This site asks a binder to solve two chemical problems together: to satisfy the backbone hydrogen bonds of a β-strand, and to cover the largely hydrophobic side chains of the neighbouring strands and helix. The target is a UspA domain-containing protein from Chloroflexota, possibly a single domain of it, and the binder is a 90-residue minibinder. All structures and binding changes here are a computational model's predictions, not observations.

Target sequence: MFTRILVPLDGSPLAEQTLPYVRILGAAANTPISLIRIFDPVPPDLAEPAHGLYETQIAASLRDVAVDYLNSIKSGLGETGSDISCEAF

Starting binder: SNLPPVLAVEDKDGNWVLAYFMGPGSLIPLKFLEHVLRALKAVVSNVEVSERREGDYVVVRIYDRKSGKTIYYYFRVKGDVLEFLRREER

The two are predicted to dock like this:
Amino acid sequence: MFTRILVPLDGSPLAEQTLPYVRILGAAANTPISLIRIFDPVPPDLAEPAHGLYETQIAASLRDVAVDYLNSIKSGLGETGSDISCEAF
Amino acid sequence: SNLPPVLAVEDKDGNWVLAYFMGPGSLIPLKFLEHVLRALKAVVSNVEVSERREGDYVVVRIYDRKSGKTIYYYFRVKGDVLEFLRREER
């Protein structure tokens, strides 16, 4: 019996294939689920000769998009009985 | 594809393990395993996770400081996919 499940997602259909298994594992014991998105570092050409401010703003925007994605996945899981958290790194 | 993915889970004894639904021979995309390991490192403070490449093989080591257990996962590299070979607990 599991007490916590980490679900790494990257927006790809391959990663999202975990979700039916996550439902099964979570439903079995109301196991807490952590939806995790790890985003790539800001590419150098997008950062411009940025003075930290651009890189910080771009990183914040990527985190917001990642969190929005995870919240949409959480909504799609429906009623699992489990606590579902969303965190982007 | 229809390959069942791997998840990181905490068992009832507090050990962090890679959970998968197929045994030896299962194929896992290399980037997906990297994401799972990065997520485990980011979220779980009591584990030490490392990976190393030895020729055509990748070895993943997960040491859990709470239980004192170490689990090794052995994979054969096949391009951008890994073939799971075996697990060893110590």

The binder's first strand pairs with the target's around target Thr3 to Leu6. Its first helix lies over target Pro8, Ile36, Ile38 and Phe89, and its loops reach the target helix. This design begins as the current lead, and each variant is made from and compared with the lead of the moment.

## Variant 1: F32V and A39F

In the binder's helix, Phe32 rests on target Ala15, and Ala39 sits against target Pro8 and Ile36. The predicted grip of the F32V/A39F variant on the target loosens. It has no reliable bound structure, so new contacts cannot be read. A phenyl ring may crowd the space that held a methyl group, and valine may leave a gap at 32.

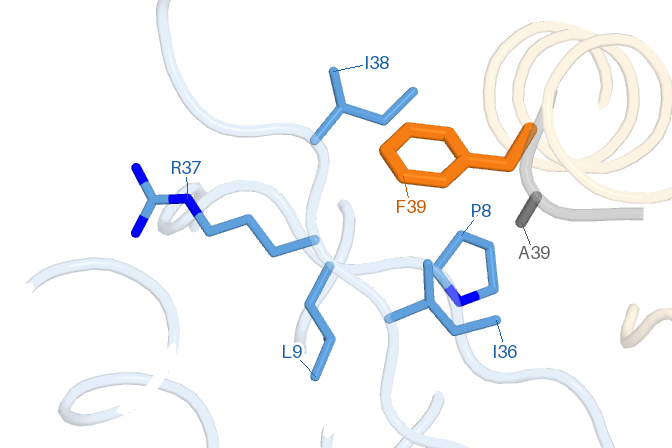
A39F beside target Pro8, Ile36 and Ile38, with the old side chain gray, the new one orange and target residues blue. In every panel, a dashed line is a polar contact in that particular model; only those that persist from model to model count as bonds in the text.

## Variant 2: V36G and A39V

Binder Val36 and Ala39, a helical turn apart, both touch target Pro8, and Ala39 also meets target Ile36. The computed outcome is a loss of binding, with the docking left uncertain. Glycine removes a hydrophobic side chain and tends to destabilize helices, which makes it a plausible cause, but the pair cannot be separated here.

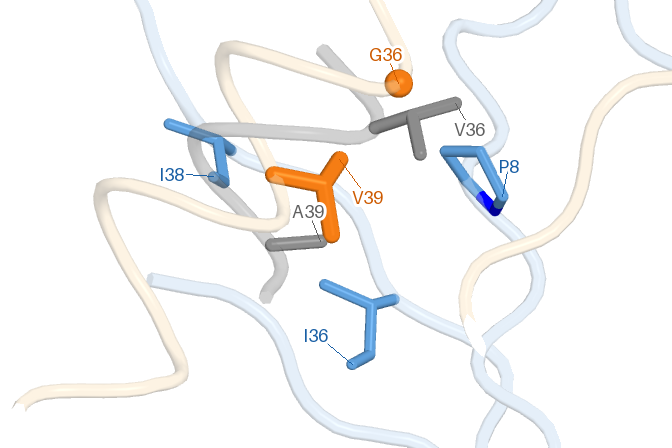
V36G and A39V with target Pro8, Ile36 and Ile38.

## Variant 3: K12E and L40Q

Binder Lys12, in a loop, makes a backbone hydrogen bond with target Met1, while Leu40 in the helix only grazes target Leu6. Where these substitutions are made, predicted affinity slips. No dependable complex emerges. Glutamine could disturb the binder's own hydrophobic packing, or the charge reversal could be unfavorable.

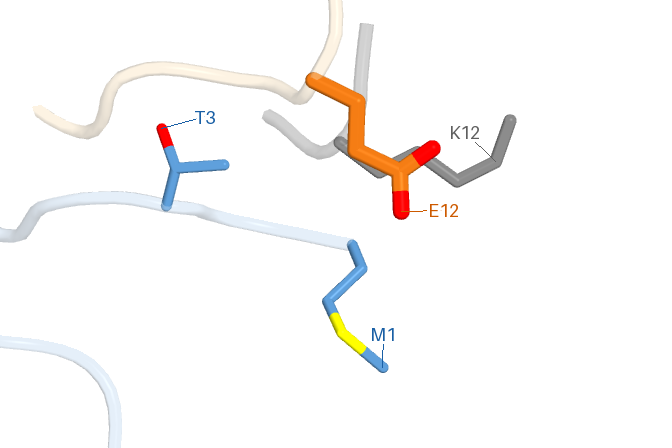
K12E near target Met1 and Thr3.

## Variant 4: R38K

Arg38 of the binder's helix lies against target Ile38. With R38K, the modelled grip neither tightens nor loosens. Lysine makes only glancing contact with that isoleucine, and binder Asp11 gains a backbone hydrogen bond to target Thr3. Another long, flexible cation seems an adequate replacement, but the lead stays unchanged.

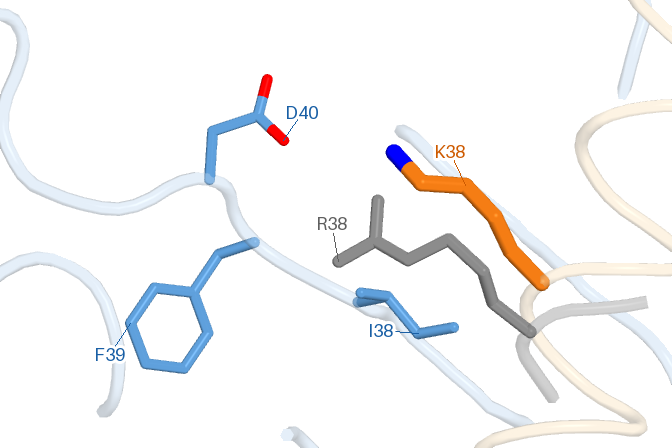
R38K beside target Ile38, Phe39 and Asp40.

## Variant 5: E10W and R38P

Binder Glu10 pairs its backbone with target Thr3 and Arg4 and also hydrogen bonds to Thr3 through its side chain; binder Arg38 touches target Ile38. The predicted outcome is a large loss of binding, without a trustworthy placement on the target. Either change could be responsible: tryptophan replaces a polar group with a bulky ring, and proline interrupts a helix's hydrogen bonding.

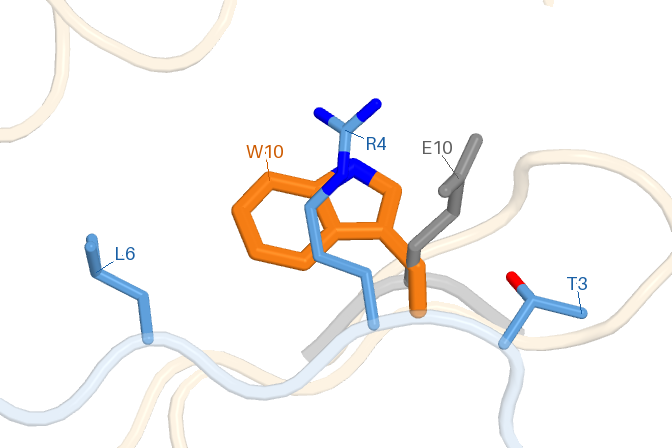
E10W with target Thr3, Arg4 and Leu6.

## Variant 6: A8Q and F21Y

Binder Ala8, in the pairing strand, touches target Leu6 and bonds to its backbone. Binder Phe21, in a loop, lies on target Tyr21 and Leu25. With both replaced, computed affinity slips, and the binding mode is unresolved. Each substitution brings a polar group to a hydrophobic contact, so the cost may be in stripping water from it.

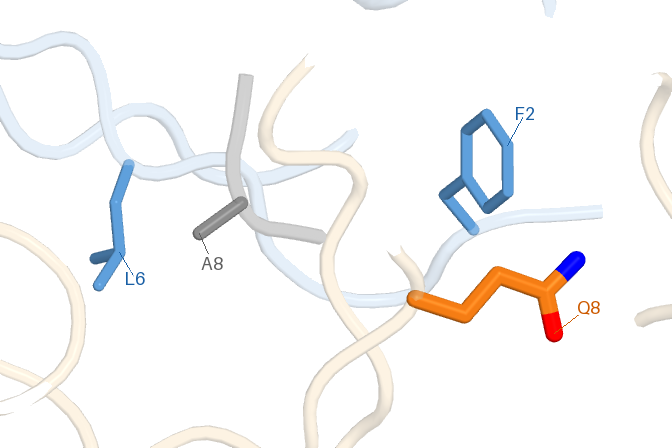
A8Q near target Phe2 and Leu6, with the variant laid onto the earlier design's pose.

## Variant 7: K12I

Binder Lys12 holds target Met1 through the backbone alone. The predicted grip of the K12I variant is essentially unchanged. Isoleucine keeps the same hydrogen bond, which suggests that this position needs no positive charge. The starting design remains the lead.

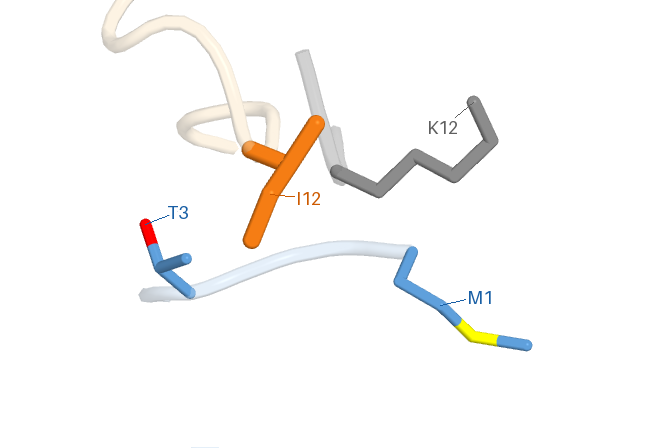
K12I beside target Met1 and Thr3.

## Variant 8: A8I and F32Y

Binder Ala8 pairs with and touches target Leu6, and binder Phe32 covers target Ala15. The modelled outcome is a gain in binding, and this variant becomes the current lead.

Ile8 keeps the backbone pairing and reaches across target Leu6 and Pro8. Tyr32 touches target Leu14 as well as Ala15, while binder Val9 loses target Ile5. Isoleucine suits a strand and, unlike glutamine, adds purely nonpolar bulk; tyrosine retains the ring that valine lacked. Both broaden the contact, so neither can take the credit alone.

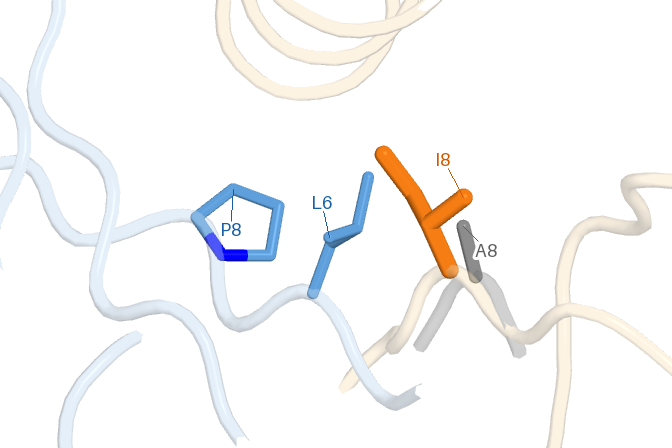
A8I against target Leu6 and Pro8.

## Variant 9: H35Y and A39V

In the current lead, binder His35 touches target Pro8, Leu9, Asp10 and Ile38 and hydrogen bonds to the Leu9 backbone. Binder Ala39 contacts target Pro8 and Ile36. Where H35Y and A39V are made, predicted affinity climbs, and both are carried forward.

Tyr35 keeps the histidine's contacts and adds a hydrogen bond to the backbone of target Ile38, which Val39 now touches too. Binder Val9 regains target Ile5, and binder Tyr20 leaves target Phe2. The pair probably fills this hydrophobic patch more completely. A39V also appeared in variant 2, so that loss likely reflects the accompanying glycine or the different background.

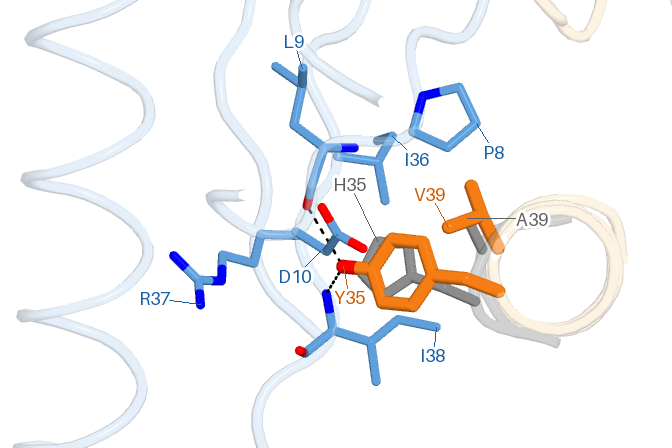
H35Y and A39V among target Pro8, Leu9, Asp10, Ile36 and Ile38.

## Variant 10: L3P

Leu3, in the binder's N-terminal loop, brushes target Leu14 and Gln17. The computed grip of the L3P variant neither tightens nor loosens. Proline settles against target Leu14, apparently swapping one modest nonpolar contact for another, and is not kept.

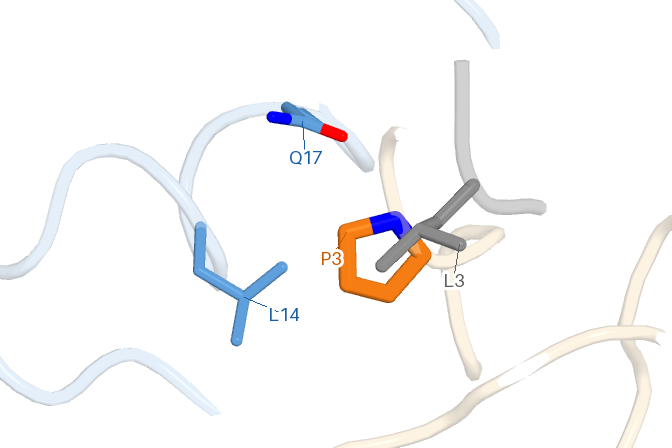
L3P near target Leu14 and Gln17.

## Variant 11: L3P and E51M

The same lightly engaged Leu3 is changed along with binder Glu51, a strand residue with no persistent target contact. The predicted outcome is no real change in binding. Pro3 now only skims target Gln17, Met51 makes no lasting contact, and binder Val9 loses target Ile5. Both positions look peripheral, and the lead stands.

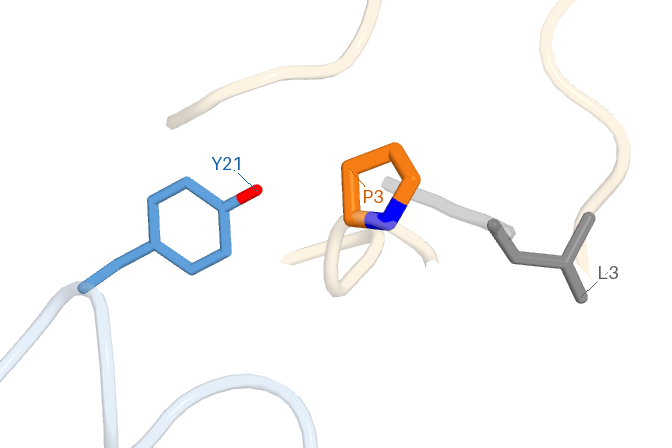
L3P near target Tyr21, with the old binder laid onto the new pose.

## Variant 12: I8T and E10A

Binder Ile8 pairs with target Leu6 and covers it and Pro8; binder Glu10 hydrogen bonds with target Thr3 and Arg4. With I8T and E10A, modelled affinity falls steeply.

Thr8 still touches target Leu6 but loses the backbone bond and the Pro8 contact. Ala10 retains only the backbone bond to target Arg4. Binder Tyr32 gains a hydrogen bond to the target Pro8 backbone, which evidently does not compensate. The strand pairing appears to fray when these side chains shrink, although their separate shares are unknown.

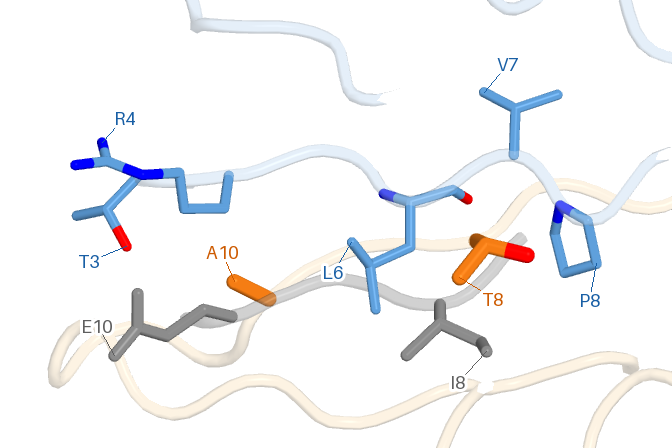
I8T and E10A along target Thr3, Arg4, Leu6 and Pro8.

## Variant 13: V9I and E10D

Binder Val9 sits against target Phe2 and Ile5, next to Glu10 with its bonds to target Thr3 and Arg4. The predicted grip of this variant loosens. Ile9 keeps only target Phe2. Asp10 preserves the hydrogen bonds and adds contact with target Arg4, and binder Lys12 now touches target Met1. The contacts explain this poorly, since the lost Ile5 contact also vanished in variant 11 without a predicted penalty.

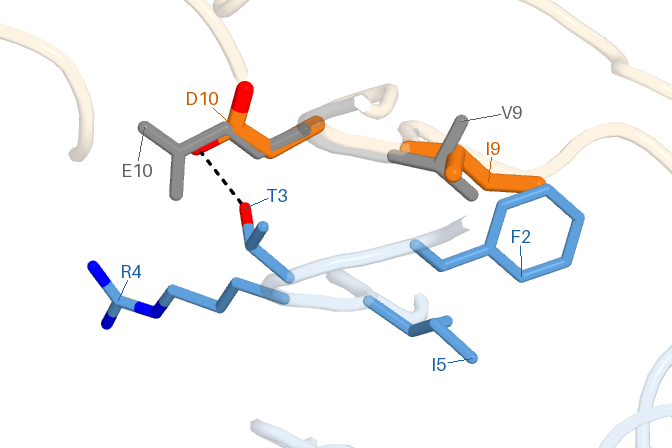
V9I and E10D with target Phe2, Thr3, Arg4 and Ile5.

## Variant 14: V36P

Binder Val36 rests on target Pro8. The computed outcome of V36P is a loss of binding. The new proline still touches target Pro8, but binder Ile8 no longer does. Lacking an amide hydrogen, proline probably distorts the helix enough to unsettle the packing nearby.

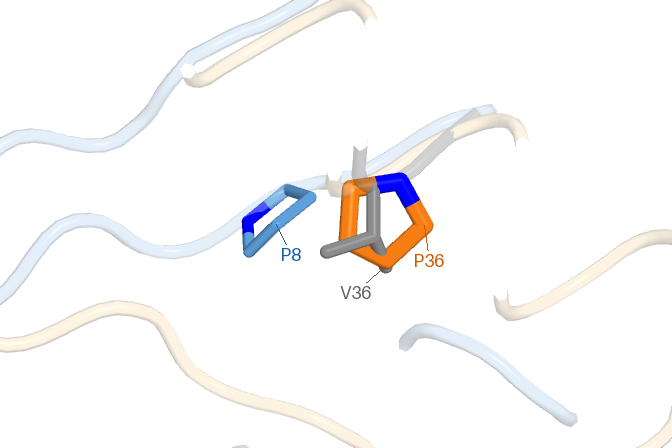
V36P against target Pro8.

## Variant 15: R38Y

Binder Arg38 leans on target Ile38. Where R38Y is made, predicted affinity drops sharply. Tyrosine keeps that contact, while binder Ala42 loses target Phe89. Since lysine was tolerated, the position may need flexibility or a positive charge near target Asp40, and a rigid ring may displace the next helical turn.

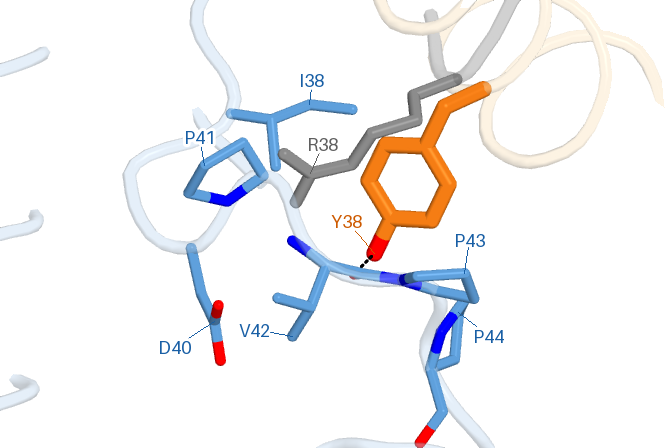
R38Y beside target Ile38, Asp40 and the stretch from Pro41 to Pro44.

## Variant 16: Y35E and V36A

Binder Tyr35 spans target Pro8, Leu9, Asp10 and Ile38 with hydrogen bonds to the target backbone, and binder Val36 also covers Pro8. The modelled grip of the Y35E/V36A variant loosens greatly.

Neither new residue holds a stable contact. Binder Leu3 moves onto target Pro8, Leu9 and Asp10, while binder Pro5 loses target Thr18, binder Ile8 loses target Pro8, and binder Glu10 loses its side-chain bond to target Thr3. Removing this much hydrophobic surface, and placing a carboxylate near target Asp10, probably dislodges this part of the helix.

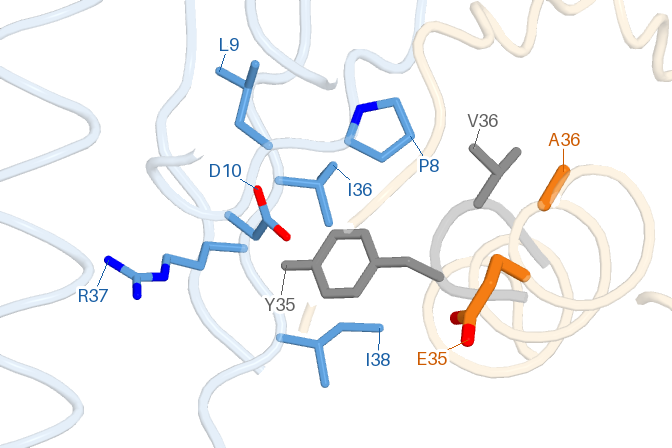
Y35E and V36A with target Pro8, Leu9, Asp10, Ile36 and Ile38.

## Variant 17: P29T and Y35F

Binder Pro29, in a strand, touches target Leu14, and binder Tyr35 bonds to the backbone of target Leu9 and Ile38. The predicted outcome is no real change in binding, so the lead is retained.

Thr29 loses its contact, and binder Leu7 gains target Ile5. Phe35 keeps all the tyrosine's packing without its hydrogen bonds. Unless the changes offset one another, the ring matters more than the hydroxyl.

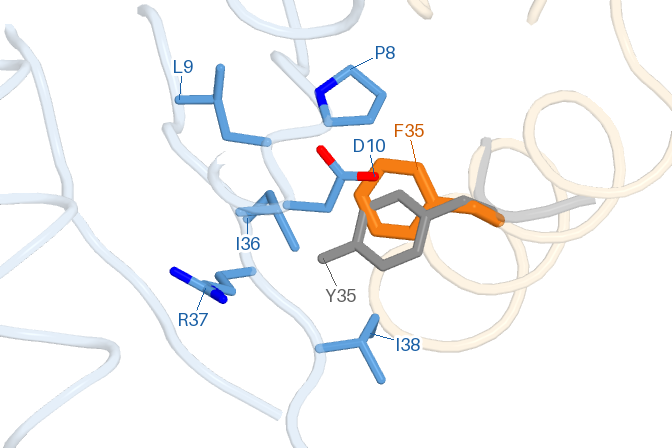
Y35F among target Pro8, Leu9, Asp10 and Ile38.

## Variant 18: P4R

Pro4, in the binder's N-terminal loop, has no lasting contact with the target. Where P4R is made, computed affinity climbs, and this becomes the current lead. The arginine only grazes target Leu14, but binder Pro5 gains Leu14 and binder Leu7 gains target Ile5. The benefit may be indirect, with removal of a proline letting the loop settle against the target.

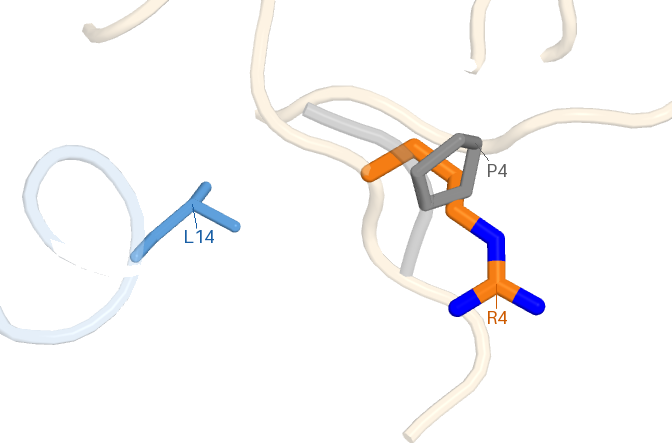
P4R near target Leu14.

## Variant 19: L3P and E51M

In the new lead, binder Leu3 sits against target Leu14, and binder Glu51 still has no regular partner on the target. The predicted grip of this variant neither tightens nor loosens. Pro3 lightly touches target Leu14 and Gln17, and Met51 stays unengaged. Both positions again seem to contribute little, and neither substitution is kept.

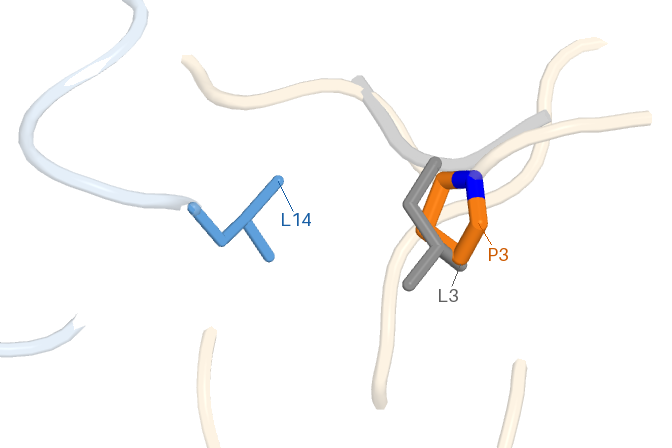
L3P beside target Leu14.

## The resulting design

The best design overall is variant 18, carrying P4R, A8I, F32Y, H35Y and A39V. It is predicted to bind far better than the starting design, with a confidently modelled interface in which binder Arg38 also forms a salt bridge with target Asp40.

Final binder: SNLRPVLIVEDKDGNWVLAYFMGPGSLIPLKYLEYVLRVLKAVVSNVEVSERREGDYVVVRIYDRKSGKTIYYYFRVKGDVLEFLRREER

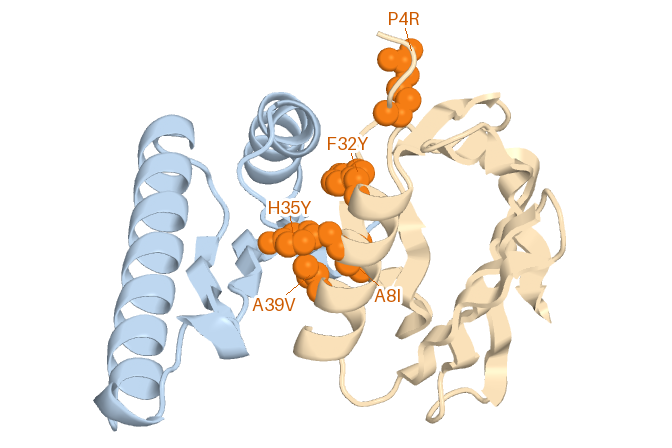
The final complex, with the target pale blue, the binder pale orange and side chains that differ from the start as orange spheres.

## What this target wants

The predictions favor a well-paired strand backed by close hydrophobic packing. On the binder's strand, that means isoleucine at 8 over target Leu6 and Pro8, valine at 9 against target Phe2, and glutamate at 10 bonding with target Thr3 and Arg4. Binder Leu7 fills in against target Ile5, Val7, Thr18 and Val22.

On the binder's helix, they favor aromatic rings at 32 and 35, valines at 36 and 39 around target Pro8, and a flexible cation at 38 beside target Ile38 and Asp40. Binder Ala42 and Val43 cover target Phe89. Arginine is preferred to proline at binder position 4, while positions 3, 12 and 51 look more permissive.

They argue against proline at binder position 36 and tyrosine at 38. On the less certain evidence of paired substitutions, they also disfavor polar residues at 8, replacing Glu10, shrinking 32 or 36, an acid at 35, proline at 38 and a large ring at 39.